Client: The target is a bacterial beta-lactamase: MQVFDLPVHRVSSWIFNGYLVAIDEDHALMVDPGIPVVSDRLVAALRKDLGREDCKAVTVLATHGHSDHVGGVSHLCDTLGDTATEVFLPDLCRSYLAGEKPRRFGTLTASVRFAPVWRQQPFERRALAQFASTARTAGYGANDRMTTDFDITGFLAGGDTIVGAPGWEVIHAPGHTDDSTCYYHRDSATLLAGDAVATIDGRAWFNPEYVDLAASTETEERLRSLDVRHLLPGHGLPITATNVWRSAISANEPPPGRGLLASCSRRFGRWTR

The starting minibinder is: GTTVTKYKKDDKIIIIIINEDGKTLTVTIDDDGNVYLKMSDDEPHFIMVLVHDDEVIVMVNFDIHEVPLN

Consultant: All structures and binding effects here are predictions from scoring modelled interfaces, not measurements.

Client: What does L50Y do?

Consultant: Predicted binding is reduced. Leu50, on binder strand 5, rests against the target's Trp14 and Phe123, whereas the tyrosine variant cannot be placed reliably. This aromatic patch may not accommodate a larger side chain with a polar tip.

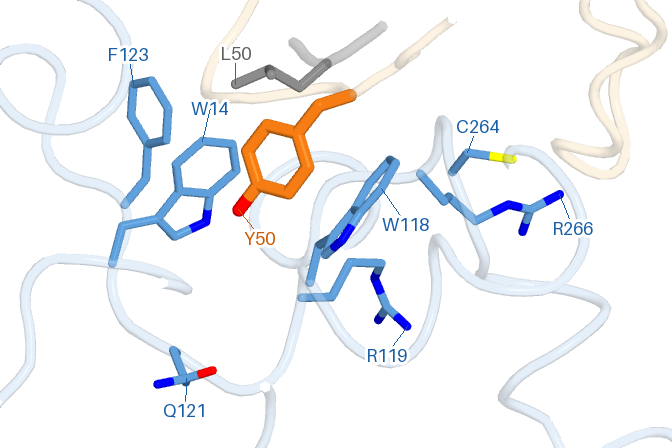
L50Y near target Trp14, Trp118 and Phe123, with the old side chain gray, the new one orange and target residues blue. Each close-up shows one of several predicted models, with close polar atoms joined by dashes; the description keeps to bonds found in a majority of the models.

Client: And N34D+V35I+M39A, on strand 4?

Consultant: This variant is superior by the score and becomes the template for further mutations. The binder shifts, and position 34 loses its contact with target Arg267. Ile35 grazes target Arg119 and Phe268, and Ala39 grazes target Leu108. These faint contacts don't explain the gain, and no single mutation can be credited.

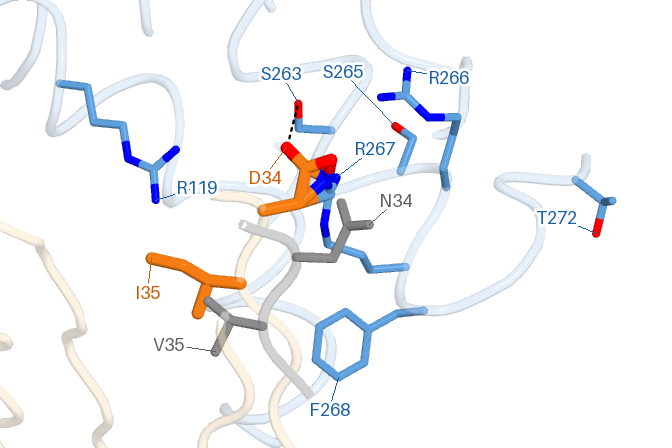
N34D and V35I with target Arg119, Arg267 and Phe268.

Client: How about Y7F+I47E+F62G?

Consultant: It is far less likely to bind, by the model, which finds no dependable placement. In the template, Ile47 meets target Leu108, and loop residue Phe62 covers target Phe131, Ala135 and Ala142; Tyr7 has no stable contact. Charging one hydrophobic contact and deleting another plausibly does the damage.

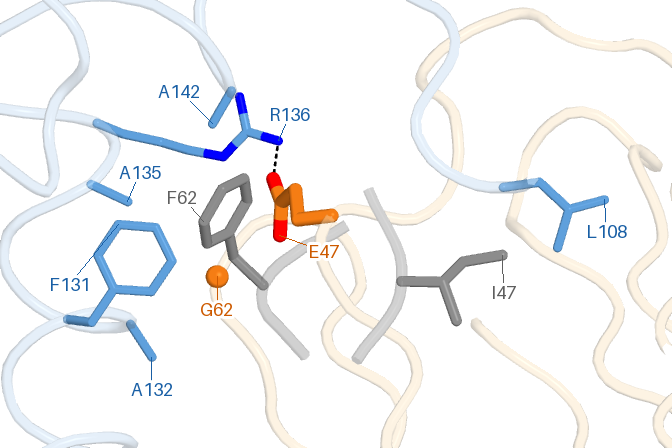
F62G and I47E with target Leu108, Phe131, Ala135 and Ala142.

Client: What happens with M48F?

Consultant: It is expected to reduce affinity sharply. Met48, on strand 5, lies against target Trp14 and Trp118. Phenylalanine keeps both and reaches target Leu128, but the binder moves and its Leu50 loses Trp14. A rigid ring probably fits less well here than flexible methionine.

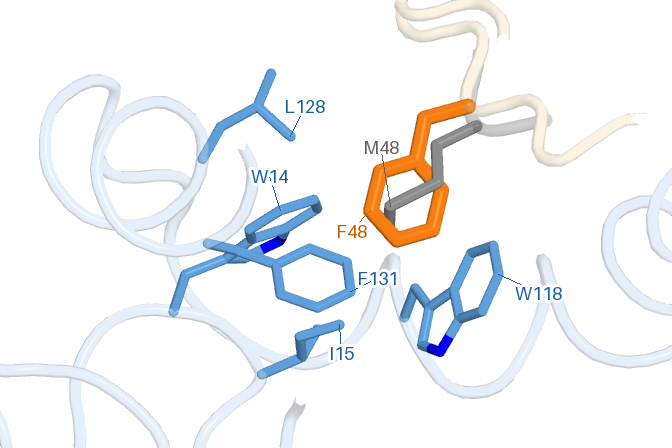
M48F among target Trp14, Trp118 and Leu128.

Client: And D34Y+I35W+F46N?

Consultant: It is far inferior by the score. In a shifted pose, Tyr34 and Trp35 engage target Arg267 and Phe268, respectively. Loop position 46, however, loses target Phe131 and a backbone hydrogen bond to target Thr107, though it still touches that threonine. Either those losses or the added bulk could be responsible.

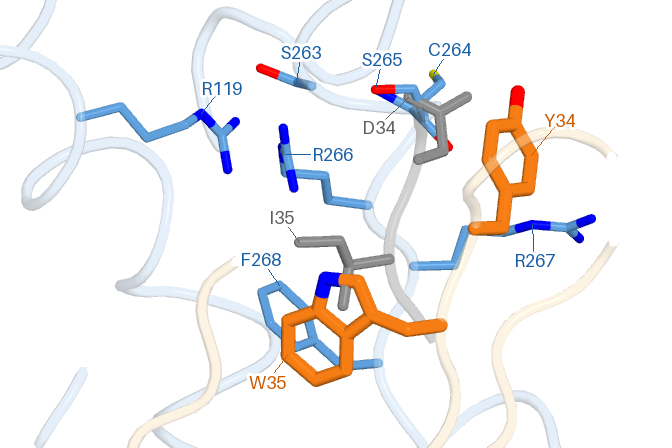
D34Y and I35W beside target Arg267 and Phe268.

Client: What about V49S?

Consultant: Predicted binding is greatly reduced, with no reliable pose. Val49 only brushes target Trp118, so contacts explain little. Valine favors strands, and small, polar serine may destabilize the binder's strand 5.

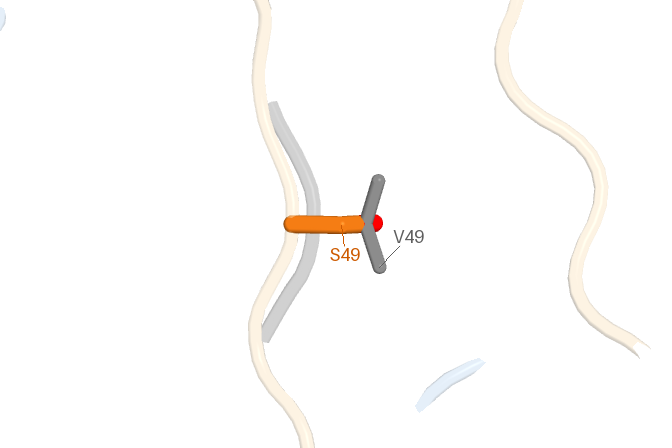
V49S, with no target residue near enough to draw.

Client: And V51I, on the same strand?

Consultant: Predicted binding is improved, making this the template. Neither side chain touches the target consistently, but the pose adjusts and binder Phe46 gains packing against target Thr107. The extra methyl group presumably acts indirectly.

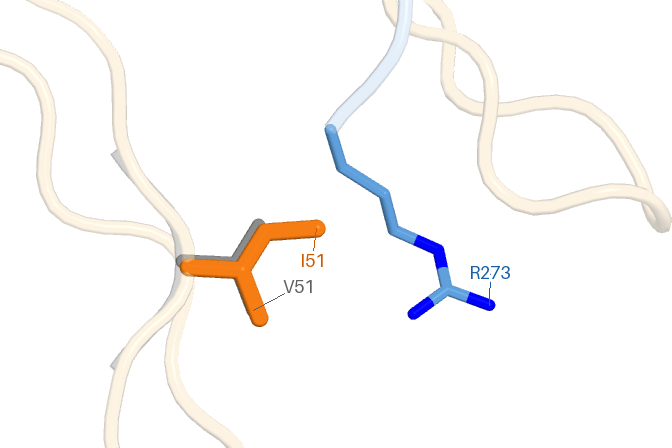
V51I with target Arg273.

Client: How does D34E fare?

Consultant: It is inferior by the score. The longer side chain keeps its charge, and as the binder shifts it trades a glancing contact with target Thr272 for equally faint ones with Leu261 and Ala262. These offer no clear explanation.

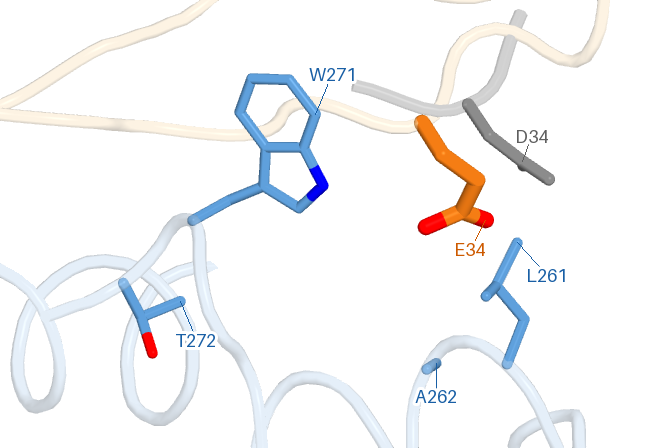
D34E near target Leu261, Ala262 and Thr272.

Client: What does V49I do?

Consultant: It is expected to reduce affinity. Ile49 only skims target Trp118 and Leu261. Binder Ile35 and Met48 gain target Cys264 and Phe131, respectively, while binder Phe46 loses its packing with Thr107. With serine also unfavorable, position 49 seems to need both valine's size and its nonpolar character.

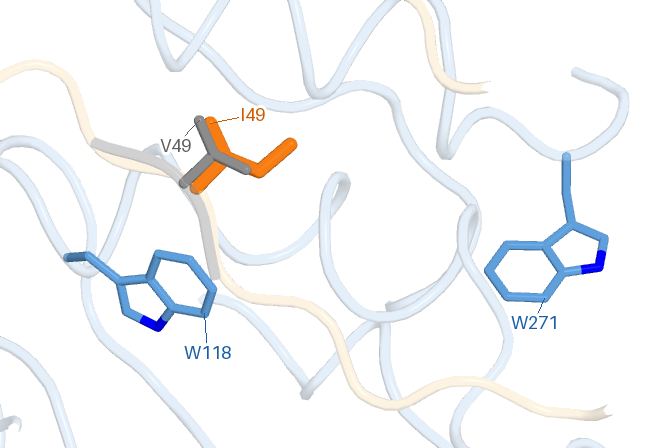
V49I with target Trp118 and Trp271.

Client: And P44D+H52D+E66I?

Consultant: This variant is much less likely to bind, by the model. Asp52 stays against target Phe123 and forms a salt bridge with target Arg125, while position 66, on strand 7, loses its own bridge and scarcely reaches that arginine. Loop position 44 remains peripheral. The new bridge may be a poor substitute, but the mutations' effects can't be separated.

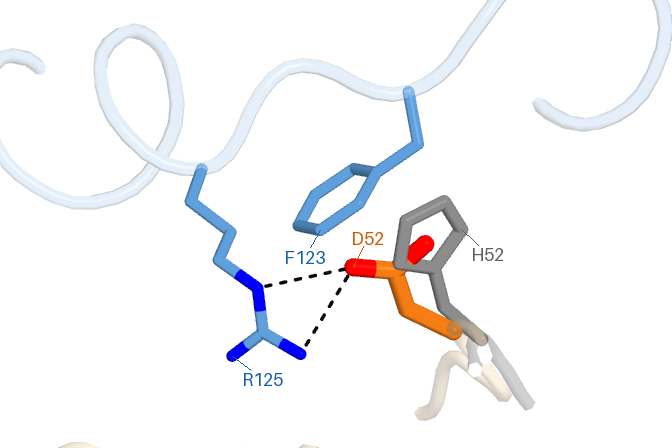
H52D beside target Phe123 and Arg125.

Client: What about D34I+M59I+F62I?

Consultant: Predicted binding is strongly reduced, and no convincing complex forms. The template's Met59, on strand 6, touches target Leu128 and shares target Phe131 with binder Phe62; Asp34 makes little contact. Isoleucine is hydrophobic too, but its branched shape may replace neither methionine's reach nor phenylalanine's flat face.

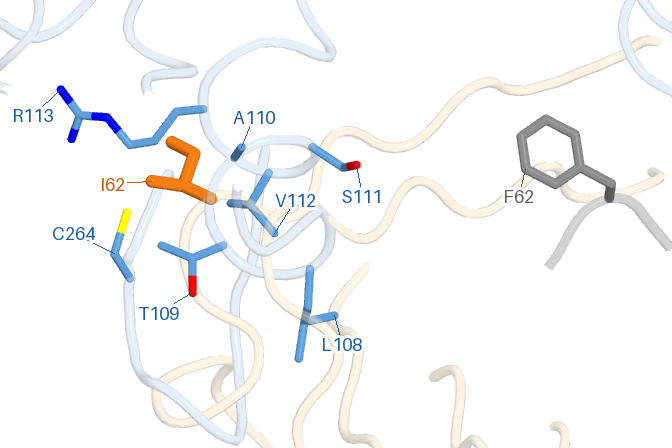
F62I, with the variant laid onto the template's pose, near target Leu108, Ser111 and Cys264.

Client: And I18T+P44D+E66Y?

Consultant: It is expected to enhance affinity and becomes the template. Tyr66 lies against target Arg125 in place of the salt bridge, and Asp44 settles onto target Gly106. Thr18, on strand 2, has no consistent target contact. This variant alone can't show which mutation matters.

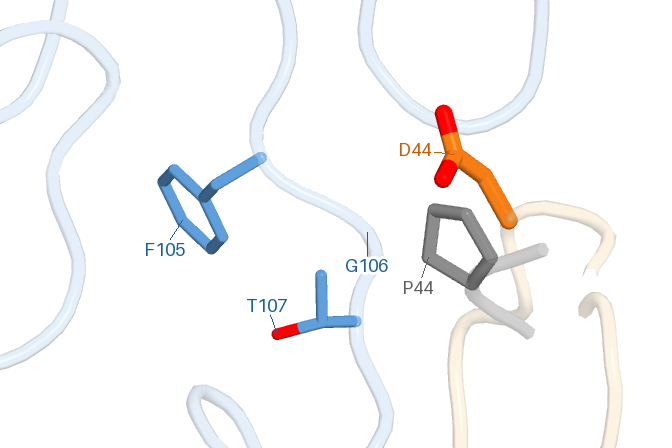
P44D beside target Phe105, Gly106 and Thr107.

Client: What does the reversal Y66E show?

Consultant: It is far inferior by the score. The salt bridge to target Arg125 returns, so this isolates tyrosine as the preferred partner in this template. A ring against arginine's flat, charged group may offer more than an ion pair competing with water.

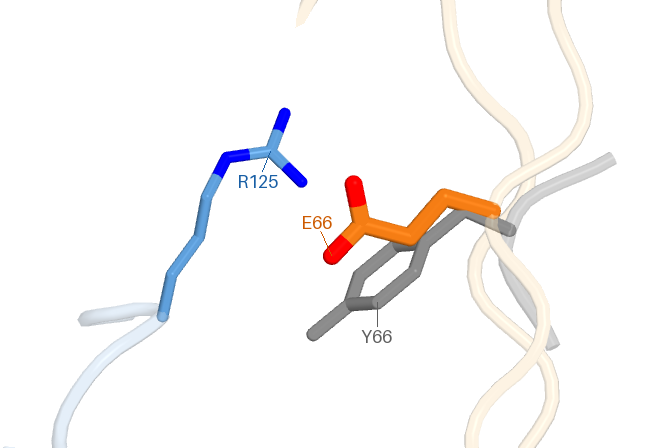
Y66E with target Arg125.

Client: How about D34N+D44P+F62G?

Consultant: Predicted binding is heavily reduced. Binder Phe62 spans target Phe131, Ala135, Arg136 and Ala142, whereas glycine merely brushes Ala132. The pose changes, position 44 moves from target Gly106 to Arg104, and position 34 stays marginal. Losing the ring is a likely cause, though not an isolated one.

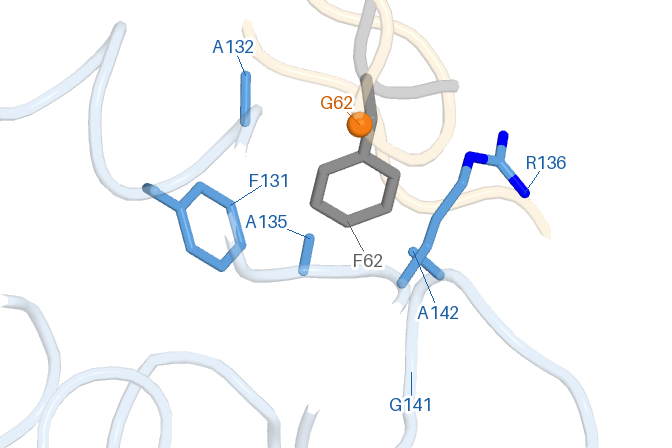
F62G with target Phe131, Ala135, Arg136 and Ala142.

Client: And K38L?

Consultant: It is expected to reduce affinity substantially. Lys38, on strand 4, lies along target Trp271; leucine meets target Phe268 instead. The repositioned binder gains contacts with target Leu260 and Leu108, but its Asp44 leaves Gly106. Lysine's long chain and positive charge may suit the tryptophan ring in a way leucine cannot.

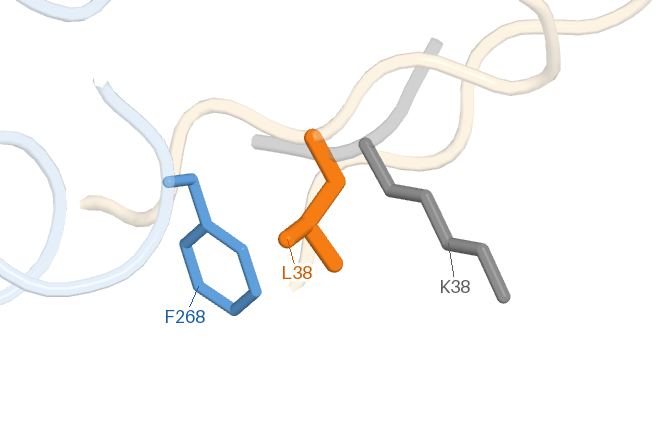
K38L, with the old binder laid onto the new pose, beside target Phe268.

Client: What about D34E+A39S+F62H?

Consultant: It is less likely to bind, by the model. Glu34 and His62 form hydrogen bonds with target Ser263 and Asn143, respectively, binder Asp63 gains a salt bridge to target Arg136, and Ser39 hardly touches the target. But in the shifted pose, position 62 loses target Phe131, binder Met59 trades target Leu128 for Ala132, and binder Asn61 loses its backbone hydrogen bond to Arg136. The new polar contacts apparently don't repay those losses.

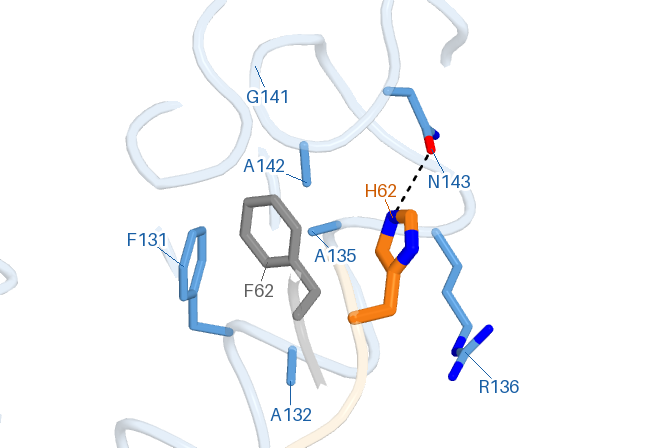
F62H with target Phe131, Arg136 and Asn143.

Client: Which design is best overall?

Consultant: The one carrying I18T+N34D+V35I+M39A+P44D+V51I+E66Y. It is far superior to the start by the score, and its interface is confidently predicted.

Its sequence is: GTTVTKYKKDDKIIIIITNEDGKTLTVTIDDDGDIYLKASDDEDHFIMVLIHDDEVIVMVNFDIHYVPLN

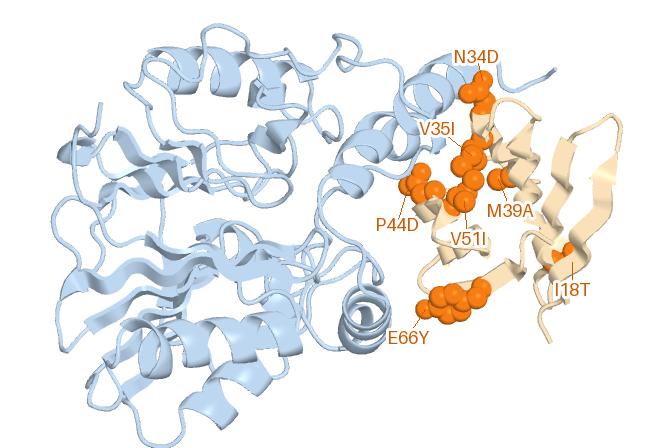
The final complex, with the target pale blue, the binder pale orange and mutated side chains as orange spheres.

Client: What does this target want from a binder?

Consultant: The predictions favor a hydrophobic sheet face with closely fitted side chains. The binder's flexible Met48 and compact Leu50 cover target Trp14, Trp118 and Phe123, while Ile47 meets target Leu108. Binder Phe46, Met59 and Phe62 surround target Phe131, though the evidence for those three and Ile47 comes from combined mutations.

They also favor two pairings of a ring with a positive side chain: binder Tyr66 with target Arg125, and binder Lys38 with target Trp271. Valine at 49 and isoleucine at 51 are preferred despite little direct contact. By the model, avoid aromatic bulk at 48 or 50, removing the rings at 46 or 62, and giving up fitted packing for extra hydrogen bonds or salt bridges.